The binder covers a surface of loops, strands and helix edges on an ArnR1-like winged helix-turn-helix domain-containing protein from a Candidatus Woesearchaeota archaeon. It is a helical minibinder of 86 residues. Every structure and binding effect here comes from prediction, not measurement.

Target sequence: MKEAFKATILEFLLKKNCIGGAHTPLDRVKSCIELHSKQDKKEFEQALDELVKENWVISASKRTGKGTDTHLSLNPRTLNQISEYLRTH

Starting binder: SSAYERQIRMSMGVLSEPSRRRLMREFRRLARRISDPRELAREMRRRVKRQVEREIKDEEDEYFDEPMFFRLLDEVLDEYVRELLQ

In silico complex, binder last:
Amino acid sequence: MKEAFKATILEFLLKKNCIGGAHTPLDRVKSCIELHSKQDKKEFEQALDELVKENWVISASKRTGKGTDTHLSLNPRTLNQISEYLRTH
Amino acid sequence: SSAYERQIRMSMGVLSEPSRRRLMREFRRLARRISDPRELAREMRRRVKRQVEREIKDEEDEYFDEPMFFRLLDEVLDEYVRELLQ
Repeated sequence: MKEAFKATILEFLLKKNCIGGAHTPLDRVKSCIELHSKQDKKEFEQALDELVKENWVISASKRTGKGTDTHLSLNPRTLNQISEYLRTH
Repeated sequence: SSAYERQIRMSMGVLSEPSRRRLMREFRRLARRISDPRELAREMRRRVKRQVEREIKDEEDEYFDEPMFFRLLDEVLDEYVRELLQ
């Protein structure tokens, strides 16, 4: 399940071209993934934490309209690793 | 080489696919004419900046972080330069 969330996050960011300076709100990523149970939410957070720790996903606070929220982007330096991961999952 | 070219191309993800393809053709052309890798990286950065200015008419803080964009592009270009100098 955690590996499925990692793949889903990466595929979403790739489809939206959220790479480098192009980013999207974390809440938008969450809304496209059905996180209904406490366990799903926990596994999603673990999957995201792993992607950030591996430096595949850049997580940054951004000021937008009503305040500050978390935005995600893919690290272009790790795109070959991301592609290989997605090919095998 | 081709691994670095892919990283450079993908770091321009905010730009349209035709723009990315054109800029990569320009990069290859420049690489044949400019023997100094640092000059090549600087010229490529300048061309990317001009294209960003054309395609990204207004700076949108919500979806595009220009300082981060160029920081990450510069990291890829600097790595390319180090590889060529070694």

Each mutant is built on the running best, initially the starting binder, and its mutations carry forward only if it takes that place. Residues belong to the binder unless marked as the target's.

## Mutant 1

Phe27 to Leu and Leu72 to Glu modify the binder, and its predicted affinity falls sharply. Leu72, in helix 4, rests against target Gly20, Ile58 and Pro76, while Phe27, in helix 2, makes no lasting contact. The mutant cannot be placed reliably, so the cause stays open.

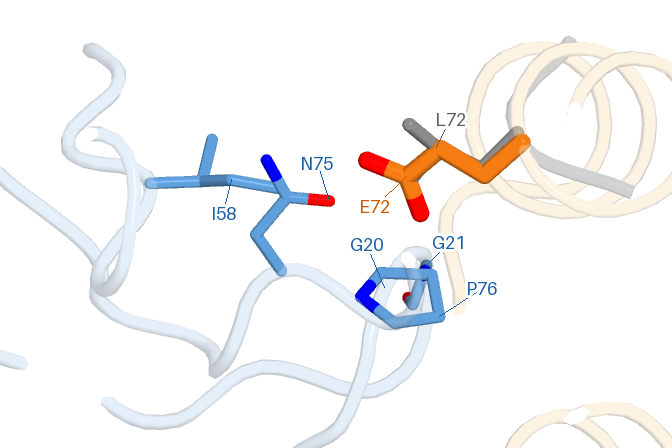
Leu72 to Glu near target Gly20, Ile58 and Pro76, with the old side chain gray, the new orange and the target's residues blue. Throughout, dashed lines are the polar contacts of just the one model drawn; the discussion ignores those that don't recur across predictions.

## Mutant 2

Ala3 to Pro, Pro18 to Arg, Phe70 to Met and Val76 to Pro are together predicted to benefit binding. Position 3 stops grazing target Asn80, position 76 eases off target Arg77, and the others lie outside the interface. Gln7 gains a hydrogen bond to target Arg77, so the benefit may be indirect. This becomes the running best.

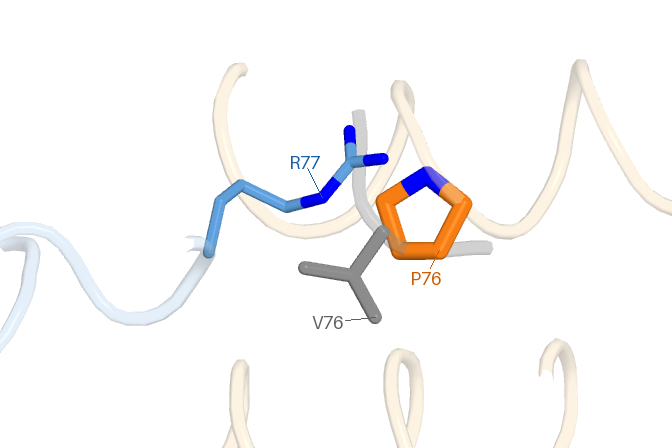
Val76 to Pro beside target Arg77.

## Mutant 3

The thing to know about Leu72 to Glu alone is that it strengthens the modelled interaction. Glutamate keeps leucine's contacts with target Gly20 and Pro76, reaches target Ile58 and forms a salt bridge with target Arg77. Its carbon stem probably supplies packing while its tip pairs with the positive charge. Mutant 1's loss may therefore reflect Phe27 to Leu or the earlier background. Glu72 is kept.

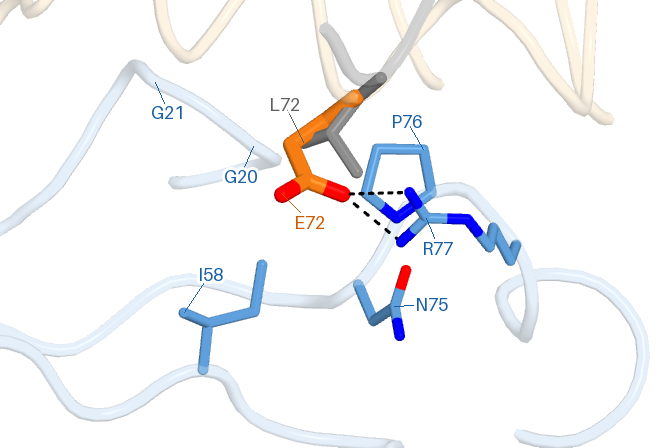
Leu72 to Glu near target Gly20, Ile58, Pro76 and Arg77.

## Mutant 4

The complex bearing Glu62 to Val, Phe69 to Tyr, Pro76 to Val and Glu79 to Asp is expected to be much looser. Loop position 62 leaves target Thr64 for target Lys16 and Cys18, and position 69 now only grazes target Gly21. A new salt bridge from Asp79 to target Arg77 apparently cannot compensate.

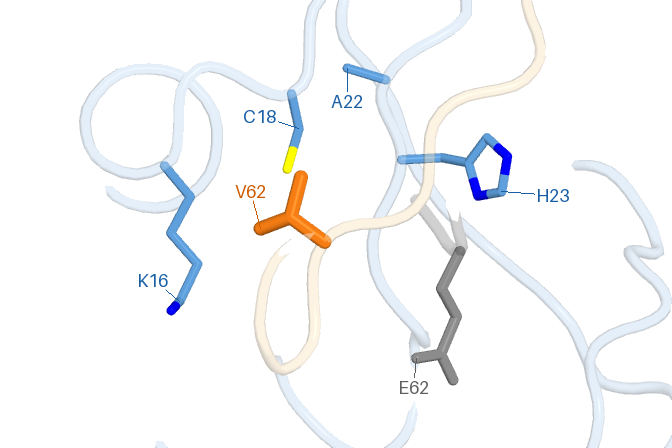
Glu62 to Val near target Lys16 and Cys18, with the old binder overlaid on the new pose.

## Mutant 5

With Glu62 to Gln, Glu75 to Asn and Pro76 to Trp introduced, computed affinity drops steeply. No dependable pose emerges. Neutral asparagine cannot replace Glu75's salt bridge to target Arg77, and tryptophan may crowd target Pro76 and Arg77.

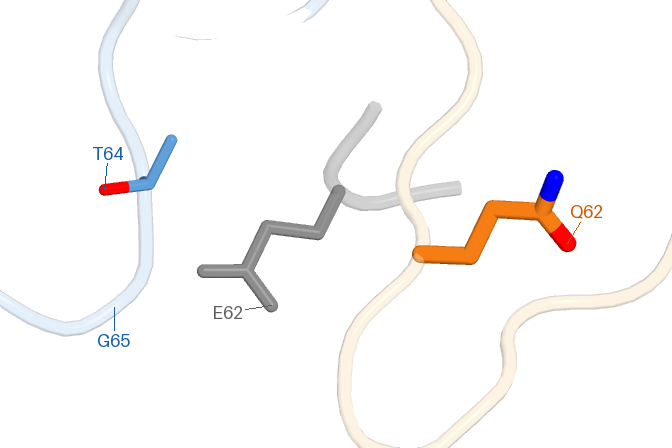
Glu62 to Gln, overlaid on the earlier pose near target Thr64 and Gly65.

## Mutant 6

The binder receives Gly13 to Ser, Val14 to Ser, Glu62 to Asp and Arg71 to Tyr, and predicted affinity plunges. Gly13's backbone normally hydrogen-bonds to target Asn17, while Val14 leans on target Ala22. The serines might disturb this loop, though the mutant's placement is uncertain.

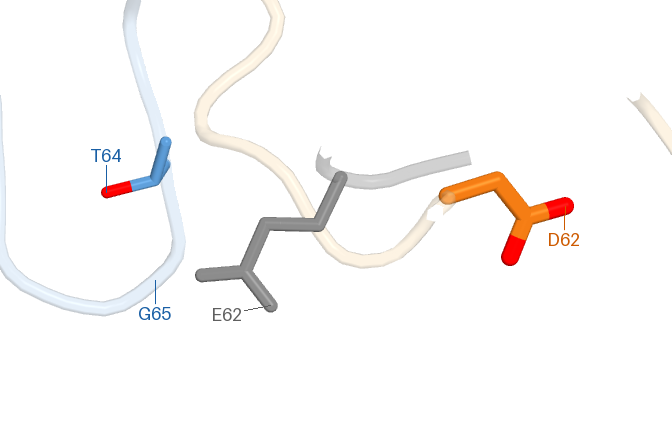
Glu62 to Asp, overlaid on the earlier pose near target Thr64 and Gly65.

## Mutant 7

Ser11 to Phe with Arg71 to Asp is predicted to be highly detrimental to binding. Ser11, in helix 1, brushes target Ile19, Pro76 and Leu79, whereas Arg71 has no lasting contact. A phenyl ring may not fit at position 11, but no reliable pose confirms this.

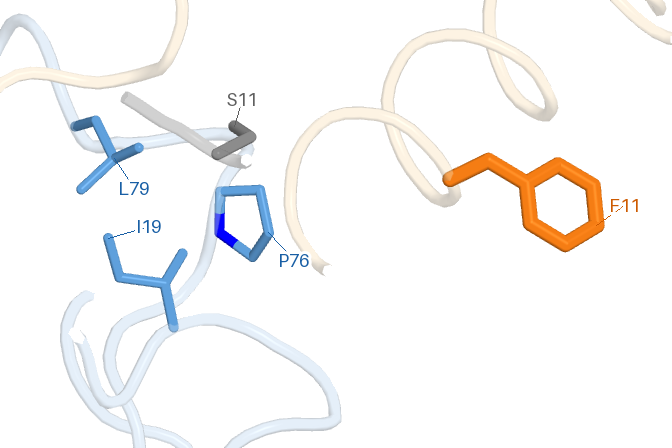
Ser11 to Phe, overlaid on the earlier pose near target Ile19, Pro76 and Leu79.

## Mutant 8

The point about Glu62 to Asp with Glu72 to Leu is that the pair weakens the modelled interaction. The shorter Asp62 loses target Thr64. Leu72 keeps the packing but gives up the salt bridge to target Arg77, consistent with mutant 3.

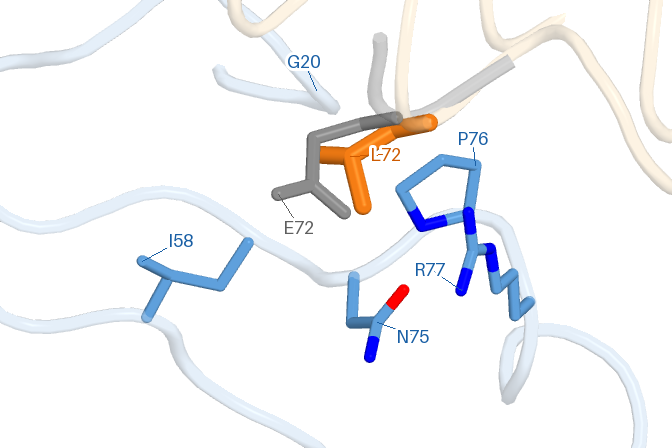
Glu72 to Leu near target Ile58, Pro76 and Arg77.

## Mutant 9

The complex carrying Val14 to Leu, Tyr63 to Ser and Phe69 to Leu is predicted to be far looser. Its geometry is unresolved. Loop residue Tyr63 lies against target Pro25, Arg28 and His71, a surface that little serine probably cannot cover.

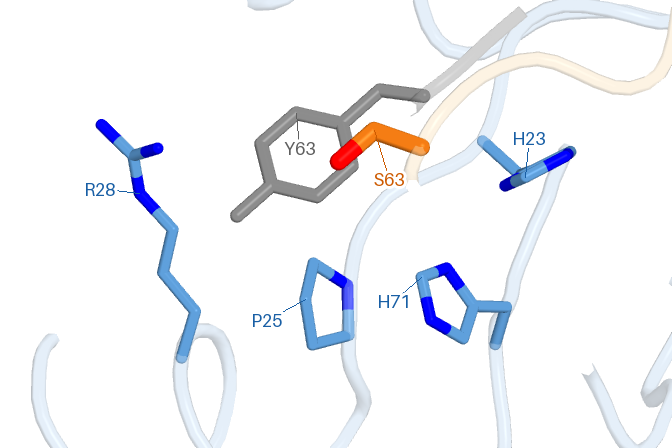
Tyr63 to Ser near target His23, Pro25, Arg28 and His71.

## Mutant 10

With Pro3 to Gln, Arg6 to Tyr and Glu75 to Asp in place, expected affinity falls. Gln3 retains the backbone hydrogen bond to target Asn80, Asp75 retains the salt bridge to target Arg77, and Tyr6 adds a hydrogen bond to target Ser83. These contacts do not explain the loss.

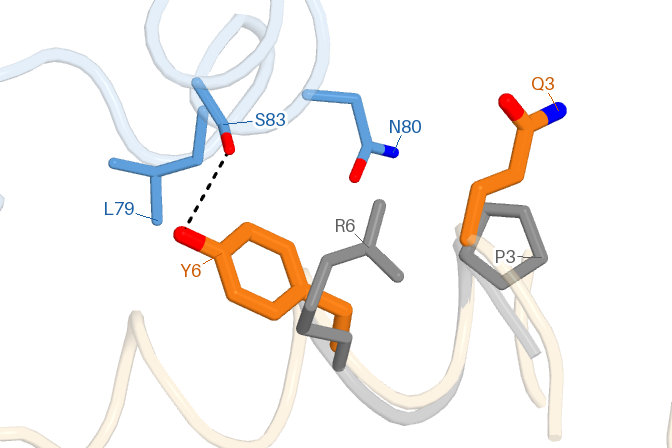
Arg6 to Tyr and Pro3 to Gln near target Leu79, Asn80 and Ser83.

## Mutant 11

Gly13 to Asp, Met68 to Leu and Glu72 to Arg alter the binder, and computed affinity falls heavily. No trustworthy pose remains. Arg72 would plausibly repel target Arg77, and branched leucine may fit target Gly20, Gly21 and Ile58 less well than flexible Met68.

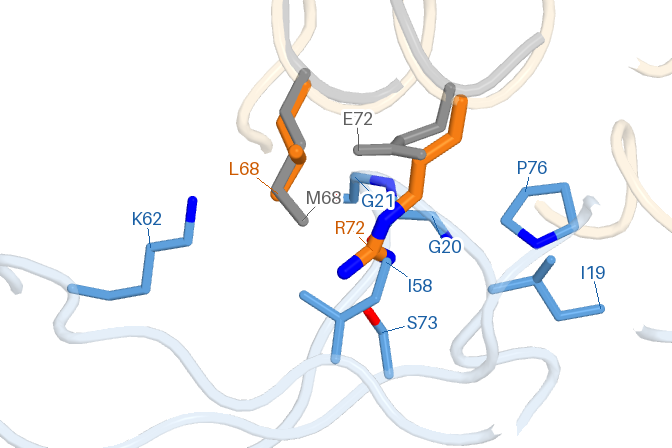
Met68 to Leu and Glu72 to Arg, overlaid on the earlier pose near target Gly20, Gly21 and Ile58.

## Mutant 12

Arg6 to Tyr, Gln7 to Asn, Val14 to Ala and Glu62 to Ala are together expected to harm binding greatly. The shortened side chains at 7, 14 and 62 lose target Asn80, Ala22 and Thr64, respectively. The binder shifts, and a new salt bridge from Asp61 to target Arg28 seems insufficient recompense.

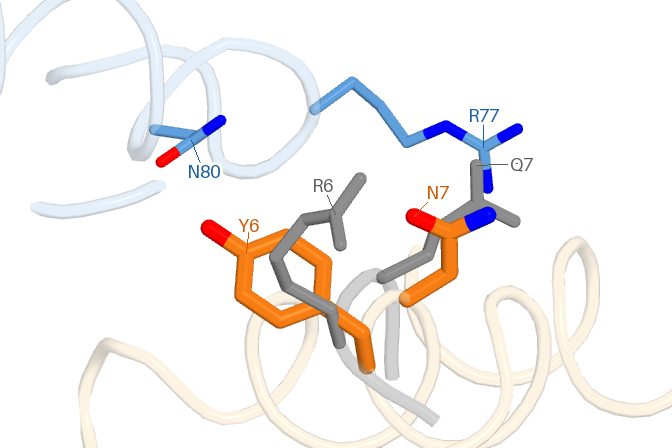
Gln7 to Asn and Arg6 to Tyr near target Arg77 and Asn80, with the old binder overlaid on the new pose.

## Mutant 13

What matters about Asp65 to Thr with Phe69 to Tyr is that they severely weaken the predicted interaction. Loop residue Asp65 pairs backbones with target Gly21, which Phe69 also touches, and forms a salt bridge with target Lys62. Losing that charge may contribute, although the new pose is uncertain.

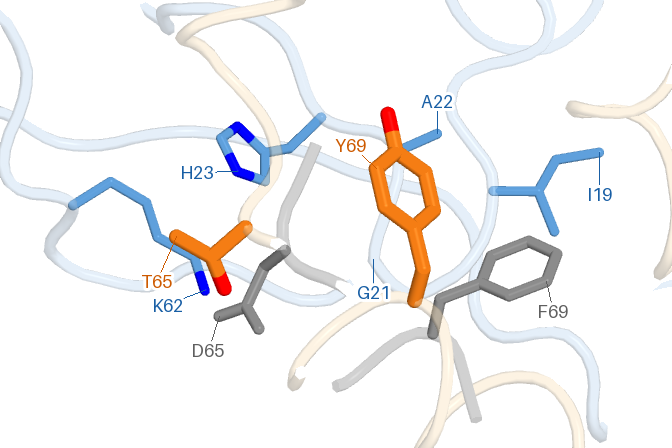
Phe69 to Tyr and Asp65 to Thr, overlaid on the earlier pose near target Gly21 and Lys62.

## Mutant 14

The complex with Glu62 to Ala, Phe64 to Tyr and Glu72 to Asn is computed to be much looser. No convincing arrangement appears. Asn72 lacks the charge to pair with target Arg77, and an added hydroxyl may disturb Phe64's fit against target Gly21 and Ala22.

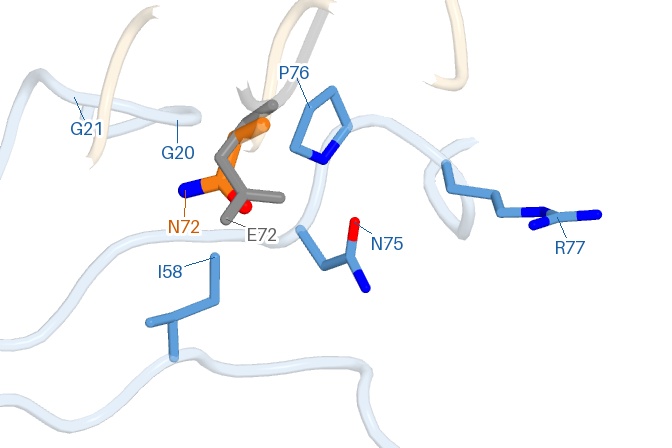
Glu72 to Asn near target Ile58, Pro76 and Arg77.

## Mutant 15

With only Glu62 to Gln introduced, predicted affinity drops sharply. The residue leaves target Thr64 to hydrogen-bond with the backbone of target Lys16 and Asn17. The binder shifts, and Pro3 and Gln7 lose their hydrogen bonds to target Asn80, suggesting that the new contacts come at the expense of the wider fit.

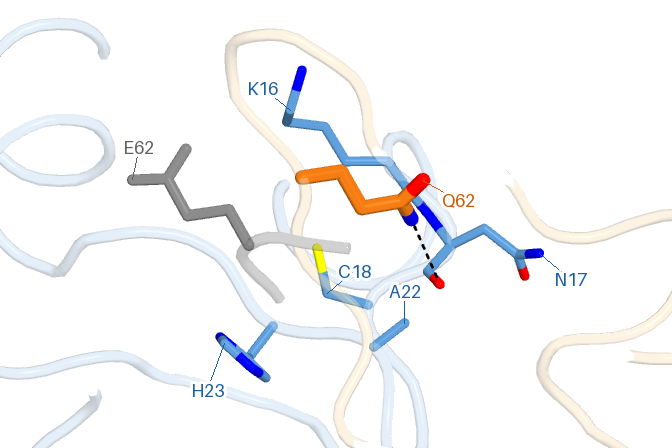
Glu62 to Gln near target Lys16, Asn17 and Ala22, with the old binder overlaid on the new pose.

## Mutant 16

The binder takes on Ser11 to Ala, Pro37 to Val and Glu62 to Gly, and its modelled affinity rises. Ala11 keeps serine's light contacts, and position 37, in helix 3, stays off the interface. Gly62 trades target Thr64 for a backbone hydrogen bond to target His23, perhaps through glycine's flexibility. None is isolated, and all three carry forward.

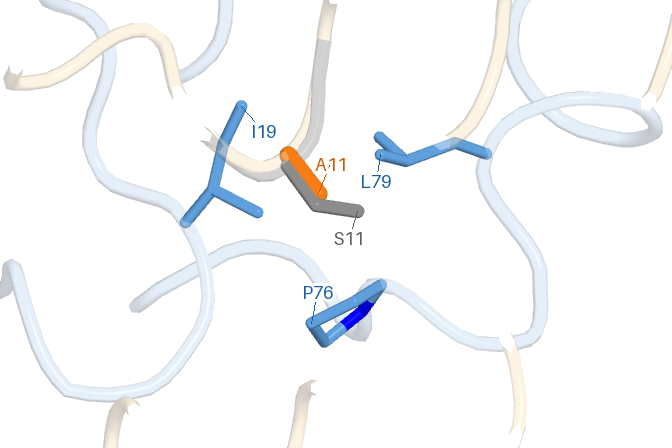
Ser11 to Ala near target Ile19, Pro76 and Leu79.

## Mutant 17

Arg9 to Phe with Lys57 to Arg is predicted to be beneficial for binding. Neither position, in helix 1 and a loop respectively, holds a target contact before or after, so contacts offer no explanation. Both join the running best.

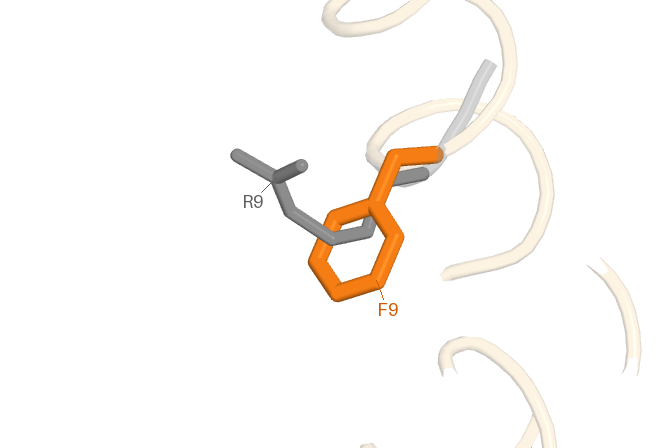
Arg9 to Phe, with no target residue close enough to draw.

## Mutant 18

The thing to note about Gln7 to Arg with Glu72 to Asp is that they greatly weaken the computed interaction. Arg7 keeps its packing and adds a hydrogen bond to target Arg77's backbone. Asp72, however, loses the salt bridge and its contacts with target Gly20 and Ile58, suggesting that reach matters as well as charge.

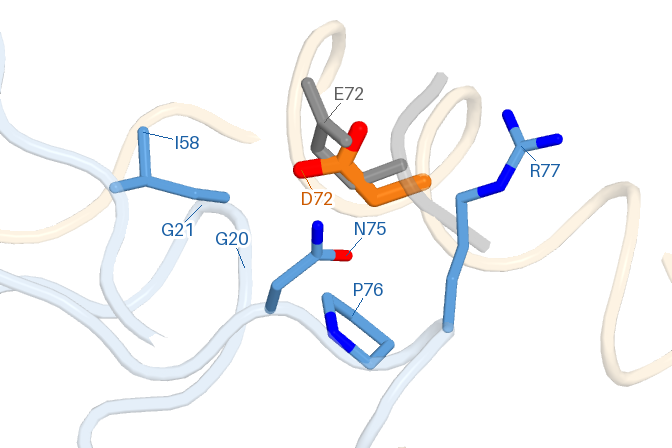
Glu72 to Asp near target Gly20, Ile58, Pro76 and Arg77.

## Mutant 19

The complex bearing Asp65 to Leu and Met68 to Leu is expected to be far looser. It cannot be modelled with confidence. Leu65 cannot form a salt bridge with target Lys62, and Leu68 may sit poorly on target Gly20 and Gly21.

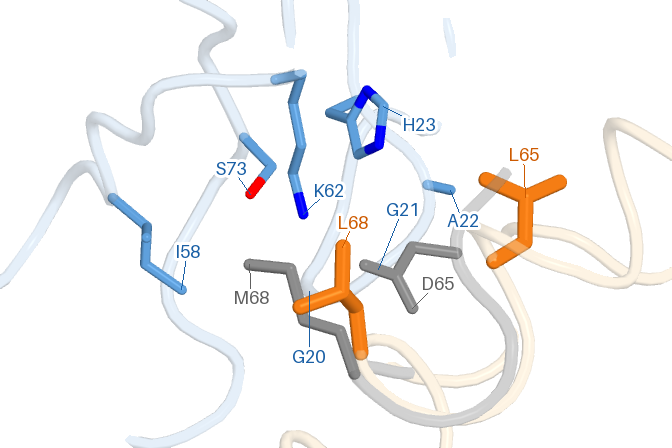
Met68 to Leu and Asp65 to Leu, overlaid on the earlier pose near target Gly21, Ile58 and Lys62.

## What this target wants

Mutant 17 is the overall best, predicted to bind far better than the start. It carries Ala3 to Pro, Arg9 to Phe, Ser11 to Ala, Pro18 to Arg, Pro37 to Val, Lys57 to Arg, Glu62 to Gly, Phe70 to Met, Leu72 to Glu and Val76 to Pro.

Final binder: SSPYERQIFMAMGVLSERSRRRLMREFRRLARRISDVRELAREMRRRVKRQVEREIRDEEDGYFDEPMFMRELDEPLDEYVRELLQ

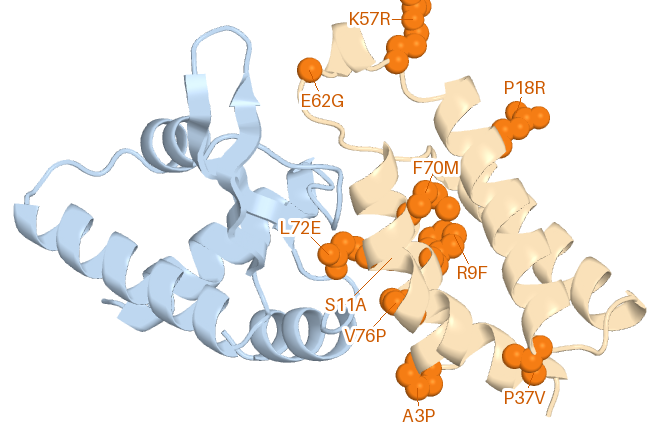
The final complex, with the target pale blue, the binder pale orange and side chains that differ from the start as orange spheres.

The predictions favor a loop that pairs backbones with target Gly21 and His23, presenting aromatic Tyr63 and Phe64, with acidic Asp65 facing target Lys62. In helix 4, they favor hydrophobic Met68 and Phe69 over the target's glycines, and long, acidic Glu72 and Glu75 beside target Arg77. Gln7 and Met10 cover target Leu79, and Val14 covers target Ala22. Only Glu72's benefit is shown in isolation.

They disfavor glutamine at 62, where glycine is accommodated. Less certainly, since these mutations come in groups, they argue against bulk at 11, losing the ring at 63 or the charge at 65, leucine at 68, tyrosine at 69, and a shorter or positive side chain at 72.